Q: What stands out at the site on this target, the Cys-tRNA(Pro)/Cys-tRNA(Cys) deacylase from Aerococcus?
A: A glutamate, in a loop, at a site otherwise rich in lysine and arginine. A binder has to answer both charges, and also fill a greasy patch nearby. All structures here are modelled, and every shift in binding is a forecast, not a measurement.

Q: These are the two chains, the second being a 93-residue minibinder.
Target: MSKKHKKTNAMRLLDQAKIPYEEAIIPYRDGSFQPQAGKSSYKTLVARSHDHEIIVFVIPLDQELDLKQCARVINSKRVELVHVKELLDLTGYVRGGCSPLGMKKKYRTWYNDSCLEEEKIFVSAGERGKQIGLDPKALIEVTQGKVDHLIR
Starting binder: GEERQEQINALLRELLFALLTREDVTYAIANVRQAMEDGNGGNEAFQAFVEIYEAAKEMAANVENYTLDDYYALKAEFDRDLEAAQEALEALQ

Co-folded model of the target and the binder:
């Protein structure tokens, strides 16, 4: 019995919006990723504000999120990252597969300003070991995202 | 020789990149730094994890000065310190 290649919610959203993207297979083993030469990879981090709003932050894979800066950017007294075990319930994505696209609820989403210097950035496709590369301006627009400085 | 050293350097870069970008590490370091700024700067588990995290970053930036044995020793301590820091974070909830 053959099965067709399954598209993730993130991929379906991009297809519906007619936004081109590149698929990339990134080996995922024991919670770790391999380094990617020549690709600007971004990670998607889920946070909670002091008033319990869920906020999504997208920053370069090799950088640290600055929670004090994030609190200022979203005009909150405080921001903390959720526990990784909450990710599935909050986003619908498994650990290691969290995409800024196609979460089960709409959350305010912020992108680190570094992404605007790239023609293409890679984010999770919504499944472990898969990324999608696309124009950051298109990504920001389709997620109704905002841009600011978010990293330490 | 040079070829072997370059192979070791490349492997160390891959291992440290994977360690430092691991999802549980990413969430933990941000929350630990926040907890320390919130008045828990004296917590020994938080201090230890920040120290080993910074040591991993230093190794990643200077791989030519290290061996694979150095990495495996660091990783063993890193994983212990991470676990302790996560337990301390949960205790604050």
């Amino acid at each position: 019995m053959s099965k067709k290649h399954k598209k993730t919610n993130a991929m379906r959203l991009l297809d519906q919006a007619k936004i081109p993207y590149e698929e990339a297979i990134i080996p995922y083993r024991d919670g770790s990723f391999q380094p990617q030469a020549g690709k600007s990879s971004y990670k998607t981090l889920v946070a909670r504000s002091h008033d319990h709003e869920i906020i999504v932050f997208v920053i370069p894979l090799d950088q640290e999120l600055d929670l004090k800066q994030c609190a200022r950017v979203i005009n909150s007294k405080r921001v903390e990252l959720v526990h990784v075990k909450e990710l599935l319930d909050l986003t619908g994505y498994v650990r290691g597969g969290c995409s800024p696209l196609g979460m089960k609820k709409k959350y305010r989403t912020w992108y680190n300003d570094s992404c605007l210097e790239e023609e293409k950035i890679f984010v999770s496709a919504g499944e472990r070991g898969k990324q999608i590369g696309l124009d950051p301006k298109a990504l920001i627009e389709v997620t109704q995202g905002k841009v600011d400085h978010l990293i330490r | 020789g040079e070829e072997r050293q370059e192979q070791i350097n490349a492997l160390l870069r891959e291992l440290l990149f994977a360690l430092l970008t691991r999802e549980d590490v990413t969430y933990a370091i941000a929350n630990v730094r926040q907890a320390m700024e919130d008045g828990n700067g004296g917590n020994e588990a938080f201090q230890a994890f920040v120290e080993i995290y910074e040591a991993a970053k230093e190794m990643a930036a200077n791989v030519e000065n290290y061996t694979l044995d150095d990495y495996y020793a660091l990783k063993a301590e890193f994983d212990r310190d991470l676990e302790a820091a996560q337990e301390a974070l949960e205790a604050l909830q």
How does this first template sit on the target?
A: Mostly through its helices 1 and 2. The glutamate is the target's Glu64, which forms salt bridges with binder Arg33 and Lys57. Binder Tyr27 lies among target Leu45, Leu81, Val82, Val84 and Leu87, while binder Glu23 lies against target Arg95.

Q: Give a verdict on Ala18→Met + Thr26→Ile, in helices 1 and 2: tighter, looser, or same binding?
A: Looser, by prediction, so the template stays. Ala18 only grazes target Ser32 and Phe33; Met18 rests on Gln34 and its backbone hydrogen-bonds to Ser32. Ile26 keeps Thr26's contacts with target Lys43 and Leu45. Nothing in these contacts explains the loss, and the two swaps can't be separated.

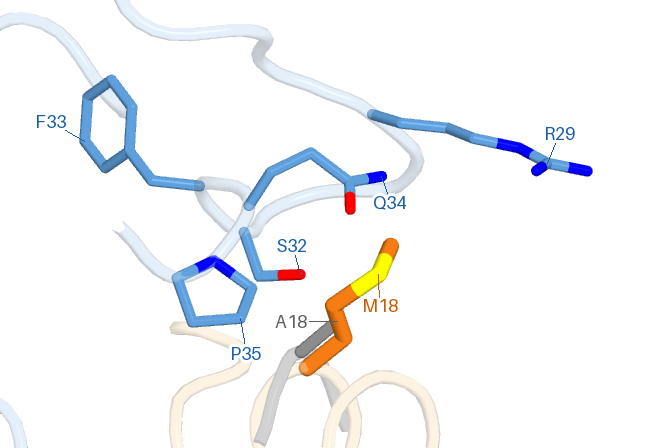
Ala18→Met near target Arg29, Ser32, Phe33, Gln34 and Pro35, with the old side chain gray, the new one orange and the target blue. Throughout, dashed lines are the polar contacts of just the one model drawn; some don't hold up in repeat predictions, and the text doesn't count them.

Q: Suppose the template acquires Glu14→Gln + Lys57→Arg, in helices 1 and 3. Which direction would binding move?
A: Probably nowhere; it is expected to stay flat, and the template is kept. Gln14 still rests on target Pro35, as Glu14 does, and Arg57 keeps the salt bridge to target Glu64. The likely reason is that arginine carries the same positive charge as lysine.

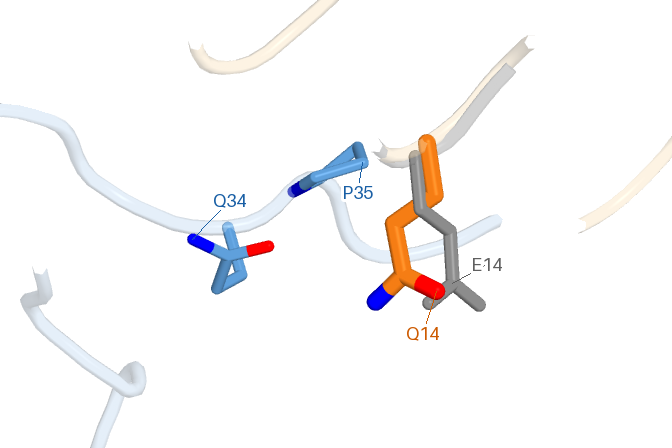
Glu14→Gln beside target Gln34 and Pro35.

Q: Assume Arg22→Tyr is introduced, in the loop between helices 1 and 2. Is binding predicted to drop?
A: No, it's predicted to stay level, and the template is unchanged. Arg22 lies against target Gly31; Tyr22 covers Gly31 and Asp30. Elsewhere, binder Glu37 gains contact with target Lys68 while Glu14 loses Pro35. Glycine has no side chain to favor either residue, which may be why the loop tolerates both.

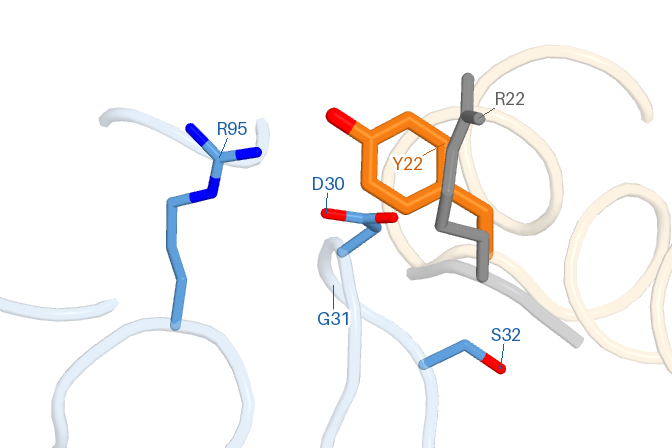
Arg22→Tyr near target Asp30, Gly31, Ser32 and Arg95.

Q: Could Asp24→Asn + Gln34→Glu, both in helix 2, weaken the interaction?
A: Yes, it likely weakens it, and the template stands. Gln34 touches target Leu67 and Arg78 and hydrogen-bonds to the backbone of Val79; Glu34 keeps only Leu67. Residue 24 just skims target Arg95 either way. The missing hydrogen bond may be the cost, though the paired swap leaves that unproven.

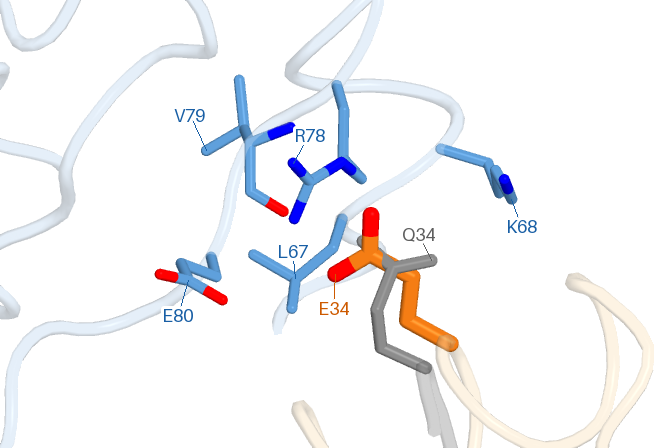
Gln34→Glu near target Leu67, Lys68, Arg78, Val79 and Glu80.

Q: Predict the consequence of Tyr27→Lys, in helix 2, for target engagement.
A: Probably much weaker engagement; the template remains. Tyr27 fills the greasy patch of Leu45, Leu81, Val82, Val84 and Leu87 and hydrogen-bonds to the backbone of Val46. With Lys27, the model can't settle on a reliable placement. A charged chain presumably suits that patch badly.

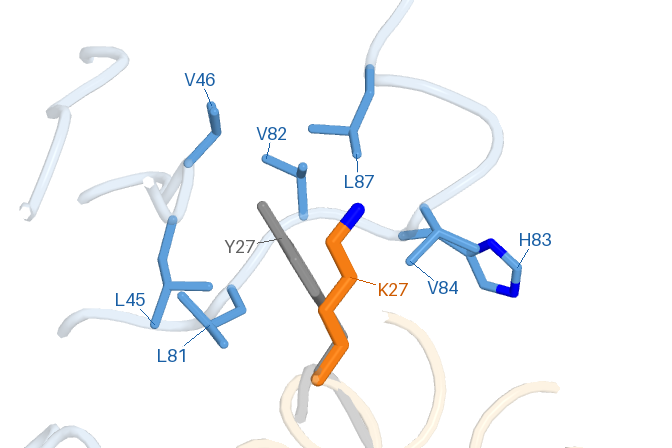
Tyr27→Lys laid onto the earlier design's pose, with target Leu45, Val46, Leu81, Val82, His83, Val84 and Leu87.

Q: How does the Phe17→Leu + Asp24→Ser candidate, changed in helices 1 and 2, stack up against the template on binding?
A: Roughly level, by prediction, so nothing carries forward. Phe17 touches target Gln34, Pro35 and Leu61; Leu17 keeps only Pro35, and binder Glu14 loses that same proline. Ser24 has no steady partner, where Asp24 had only a loose one in Arg95. Leucine is still hydrophobic, which may be enough here.

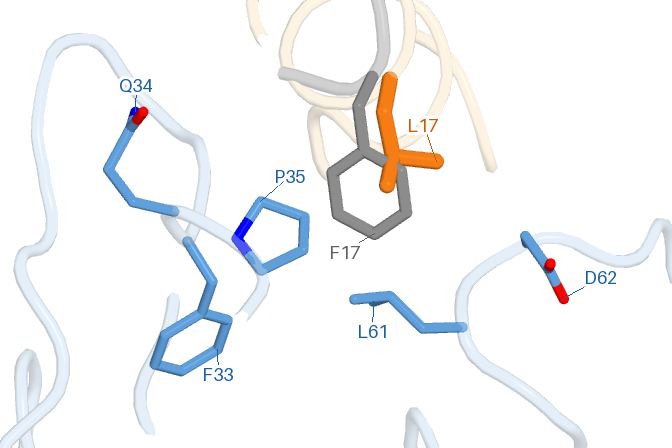
Phe17→Leu near target Phe33, Gln34, Pro35, Leu61 and Asp62.

Q: Give a verdict on Glu14→Lys + Glu90→Asp, in helices 1 and 4: tighter, looser, or same binding?
A: Tighter, by prediction, and both swaps join the template. The contacts don't show why: Lys14 gives up target Pro35 and merely nears Gln34, while Asp90 comes loosely toward His83, where Glu90 had no steady partner. Binder Arg22 also picks up target Asp30. The credit can't be divided between the two.

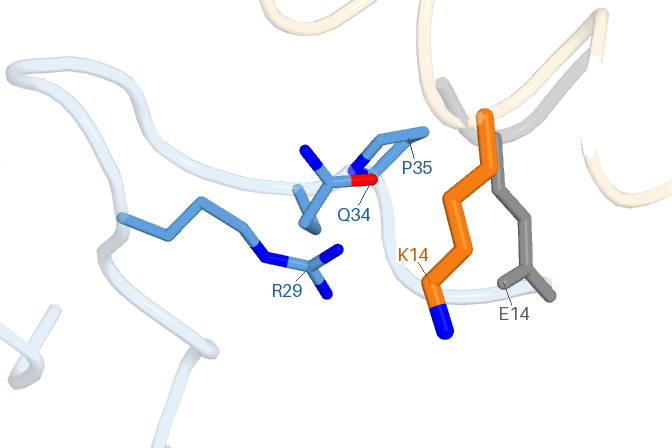
Glu14→Lys near target Arg29, Gln34 and Pro35.

Q: Suppose the template now acquires Glu23→Gly + Ile29→Gly, both in helix 2. Which direction would binding move?
A: Downward, most likely, and by a wide margin; the template stays. Glu23 forms a salt bridge with target Arg95 and hydrogen bonds with Gly96 and Gly31. Gly23 makes none of these, and Gly29 loses a faint touch on Glu64. Binder Thr26 and Gln34 also lose contacts. Glycine has no side chain to answer Arg95, a plausible part of the loss, but the pair hides each share.

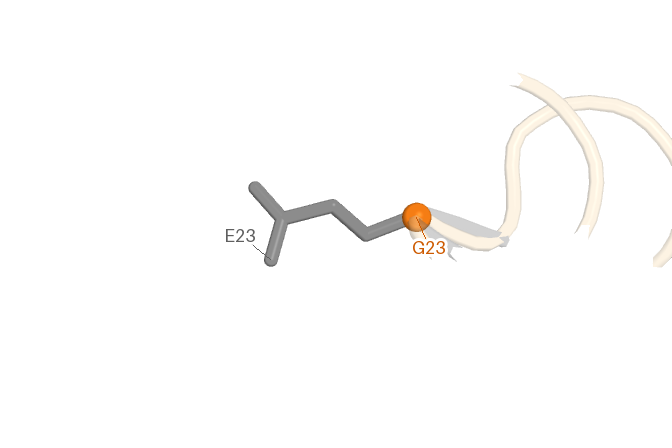
Glu23→Gly with the old binder laid onto the new pose; no target residue is close enough to be drawn.

Q: Assume Gln34→Asn is introduced in helix 2. Is binding predicted to drop?
A: No, it's predicted to rise, and Asn34 enters the template. It keeps Gln34's contact with target Leu67 and the hydrogen bond to Val79's backbone, gives up Arg78, and adds a hydrogen bond to Lys68. Nearby, binder Glu37 now pairs with target Arg152, and Asp38 with Lys68. These extra polar and charged links probably account for the gain.

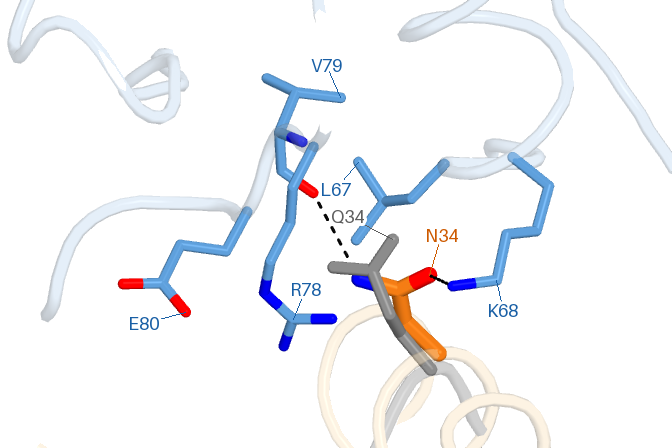
Gln34→Asn near target Leu67, Lys68, Arg78, Val79 and Glu80.

Q: Could Thr26→Ser + Glu51→Ala, in helices 2 and 3, weaken the interaction?
A: Unlikely; it should strengthen it, and both swaps are carried forward. Ser26 gives up Thr26's contact with target Leu45 but stays on Lys43 and adds a hydrogen bond to it. Residue 51 has no steady partner before or after. Binder Ile29 gains Glu64, while Arg22 and Glu23 lose contacts around Gly31. The new hydrogen bond is a likely contributor, not an isolated cause.

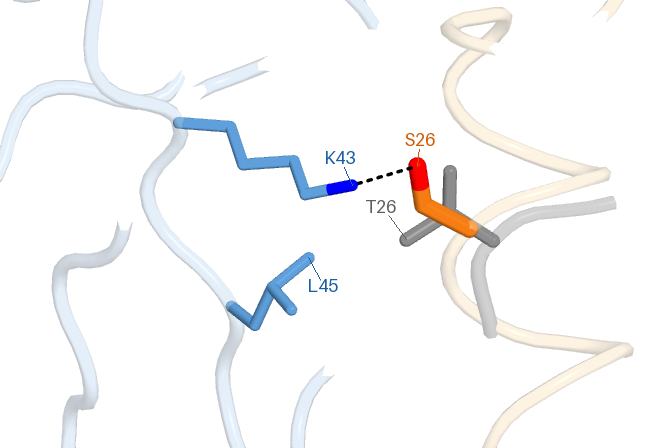
Thr26→Ser beside target Lys43 and Leu45.

Q: Predict the consequence of Asp24→Glu + Arg33→Gly, both in helix 2, for target engagement.
A: Probably weaker engagement, so the template holds. Arg33 forms a salt bridge with target Glu64 and lies along Arg152 despite the like charge; Gly33 reaches neither. Glu24 keeps a light touch on Val84 but leaves Arg95. Binder Ile29, Ala30 and Asn34 each lose a contact, while Asp38 and Asp90 gain one. Losing the positive partner for Glu64 likely hurts, though residue 24 changes too.

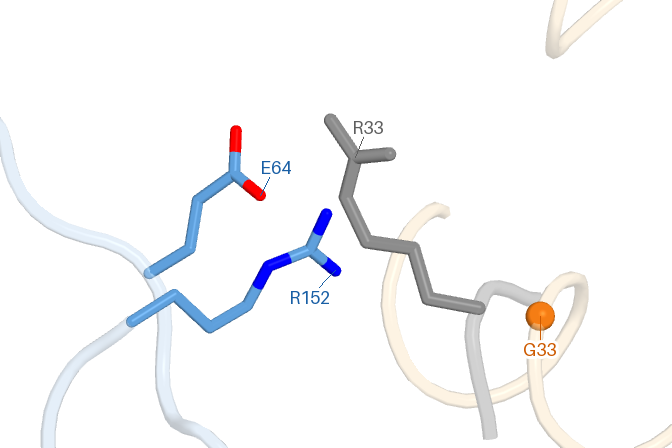
Arg33→Gly near target Glu64 and Arg152.

Q: How does the Asp24→Asn + Ser26→Pro candidate, again in helix 2, stack up against the template on binding?
A: Behind it, by prediction, and the template is kept. Pro26 still touches target Lys43 but loses Ser26's hydrogen bond. Asn24 settles on Val84 and drops its light touch on Arg95, and binder Glu23 regains a backbone link to Gly31. Proline has no hydroxyl to replace serine's, a possible reason, but the swaps come together.

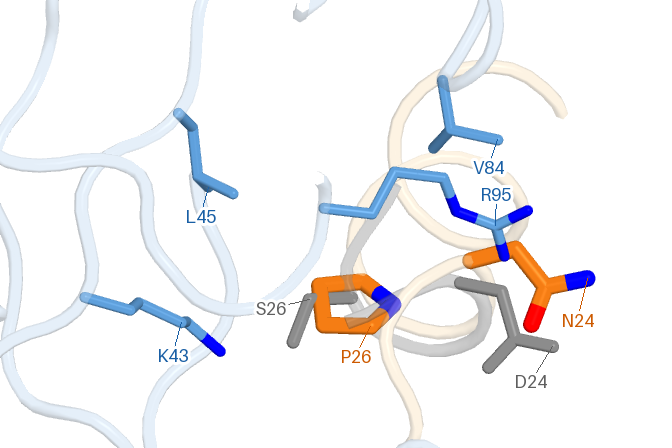
Asp24→Asn and Ser26→Pro near target Lys43, Leu45, Val84 and Arg95.

Q: Give a verdict on Leu15→Phe + Lys57→Gln, in helices 1 and 3: tighter, looser, or same binding?
A: Same, by prediction, and the template doesn't change. Leu15 is only loosely near target Gln34, and Phe15 has no steady partner. Gln57 trades the salt bridge to Glu64 for a hydrogen bond. An uncharged polar partner seems to suffice there, perhaps because Arg33 also serves that glutamate.

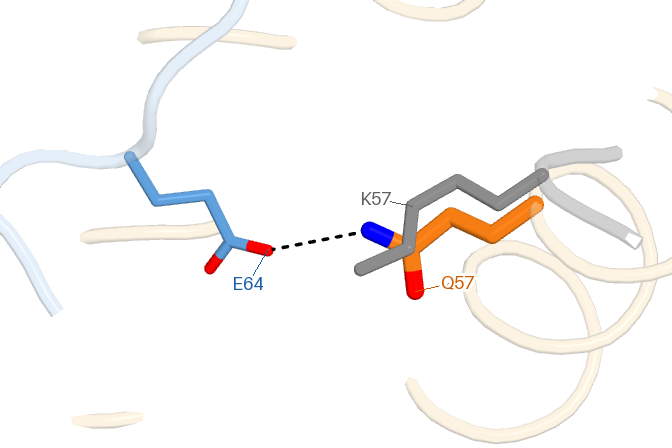
Lys57→Gln beside target Glu64.

Q: Suppose the template acquires Phe17→Lys + Ser26→Pro, in helices 1 and 2. Which direction would binding move?
A: Downward, most likely, so the template stays. Phe17 now spans target Pro35, Gln36, Ala37, Leu61 and Asp62; Lys17 keeps only Pro35. Pro26 touches Lys43 and Leu45 without the hydrogen bond. Lysine probably covers this partly greasy surface less well than an aromatic ring, but the proline may share the blame.

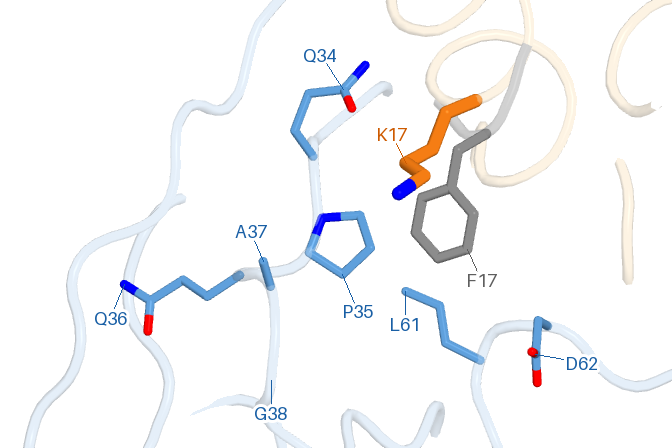
Phe17→Lys near target Gln34, Pro35, Gln36, Ala37, Gly38, Leu61 and Asp62.

Q: Assume Glu23→Ile + Tyr27→Lys is introduced in helix 2. Is binding predicted to drop?
A: Yes, predicted to drop, and steeply; the template remains. Neither new side chain can be placed with confidence. At stake are Glu23's contacts with target Arg95 and Gly96 and Tyr27's place in the greasy patch. Tyr27→Lys alone gave a similarly large predicted loss on an earlier template, so it may explain much of this one; Ile23's share is unknown.

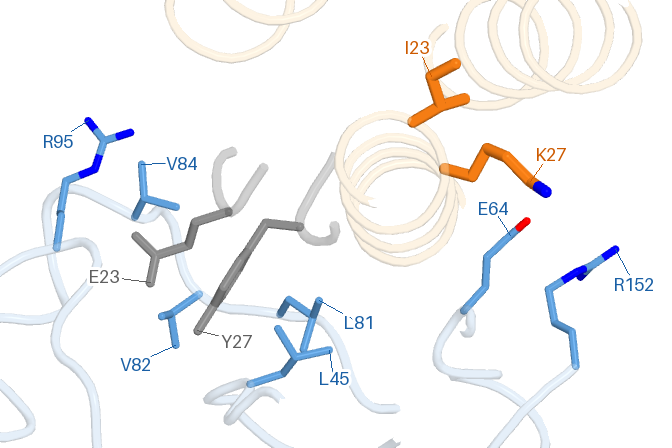
Glu23→Ile and Tyr27→Lys laid onto the earlier design's pose, with target Leu45, Glu64, Leu81, Val82, Val84, Arg95 and Arg152.

Q: Could Ser26→Tyr, in helix 2, weaken the interaction?
A: Yes, it likely weakens it a great deal, and the template stands. Tyr26 touches target Lys43 and Leu45 but loses the hydrogen bond to Lys43, and binder Ile29 comes away from Glu64. The ring is far bulkier than serine and probably crowds a tight spot.

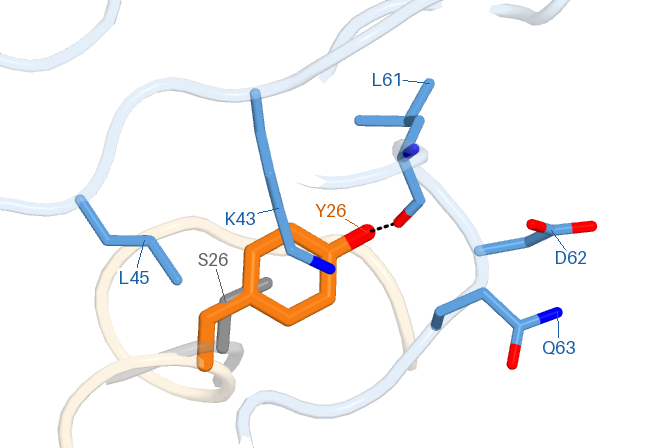
Ser26→Tyr near target Lys43, Leu45, Leu61, Asp62 and Gln63.

Q: Predict the consequence of Glu23→Lys + Arg33→Tyr, both in helix 2, for target engagement.
A: Probably much weaker engagement; the template is unchanged. The modelled binder shifts on the target, and neither new side chain finds a steady partner. Glu23's links to Arg95 and Gly96 go, as do Arg33's to Glu64 and Arg152. Lysine would face Arg95 with like charge, a likely problem, though the two swaps can't be told apart.

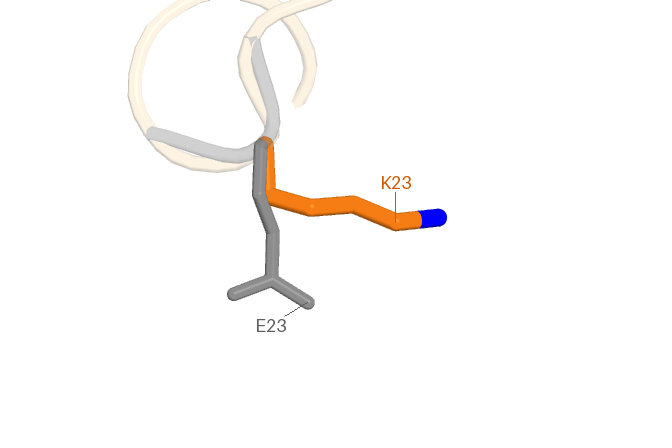
Glu23→Lys with the old binder laid onto the new pose; no target residue is close enough to be drawn.

Q: How does the Asn31→Phe + Arg33→Tyr candidate, also in helix 2, stack up against the template on binding?
A: Far behind it, by prediction, so the template stays. Phe31 lies over target Leu67, Glu80 and Leu81 but loses Asn31's hydrogen bond to Leu81's backbone. Tyr33 still touches Arg152 but no longer pairs with Glu64. Binder Tyr27 and Ala30 lose contacts as well. Tyrosine lacks the positive charge that Glu64 favors, a probable factor alongside the change at 31.

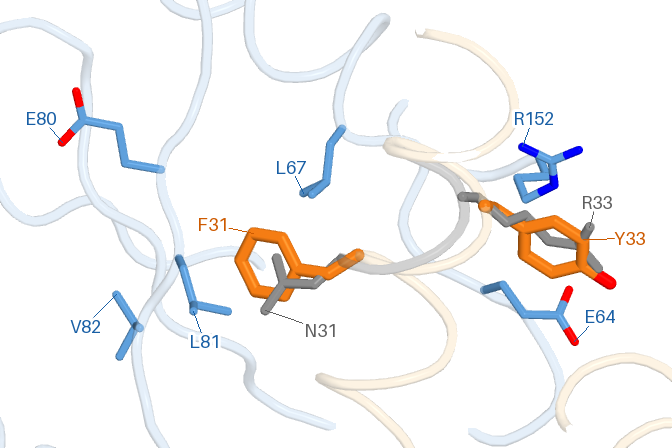
Asn31→Phe and Arg33→Tyr near target Glu64, Leu67, Glu80, Leu81, Val82 and Arg152.

Q: Which design ends up as the overall best?
A: The template carrying Glu14→Lys, Glu90→Asp, Gln34→Asn, Thr26→Ser and Glu51→Ala. It is predicted to bind far better than the starting design, with a confidently modelled interface.
Final binder: GEERQEQINALLRKLLFALLTREDVSYAIANVRNAMEDGNGGNEAFQAFVAIYEAAKEMAANVENYTLDDYYALKAEFDRDLEAAQEALDALQ

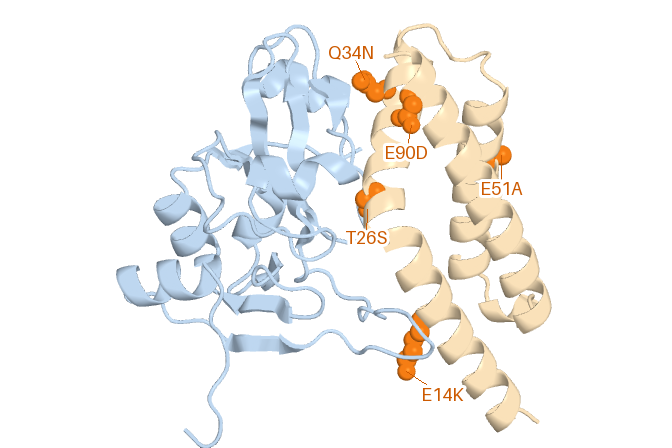
The whole final complex, with the target pale blue, the binder pale orange and the side chains that differ from the start as orange spheres.

Q: What does this target want from a binder?
A: The predictions favor a helix 2 that carries most of the interface. Position 27 wants an aromatic residue with a polar tip: tyrosine fits the greasy patch, and lysine fails even alone. Position 34 wants a short, neutral amide, with asparagine ahead of glutamine; glutamate appears only in a losing pair. Position 26 wants something small that can hydrogen-bond to Lys43. Serine comes in with a gain, tyrosine is costly by itself, and isoleucine and proline appear only in losing pairs.

Q: And the charged positions?
A: Keep an acid at 23 for Arg95 and arginine at 33 for Glu64. Every replacement tried at either place loses, though always alongside another swap. Asparagine at 31 also looks worth keeping, on the evidence of one paired candidate.

Q: Where is there more freedom?
A: At 57, lysine, arginine and glutamine all come out level, and at 22 tyrosine matches arginine. Position 17 seems to want a hydrophobic side chain: leucine holds level in a pair, while lysine sits in a losing one. Lysine at 14 arrives with a gain that its contacts don't explain, so it is a weaker guide. Above all, avoid putting a positive charge in the greasy patch or against Arg95, and avoid bulk beside Lys43.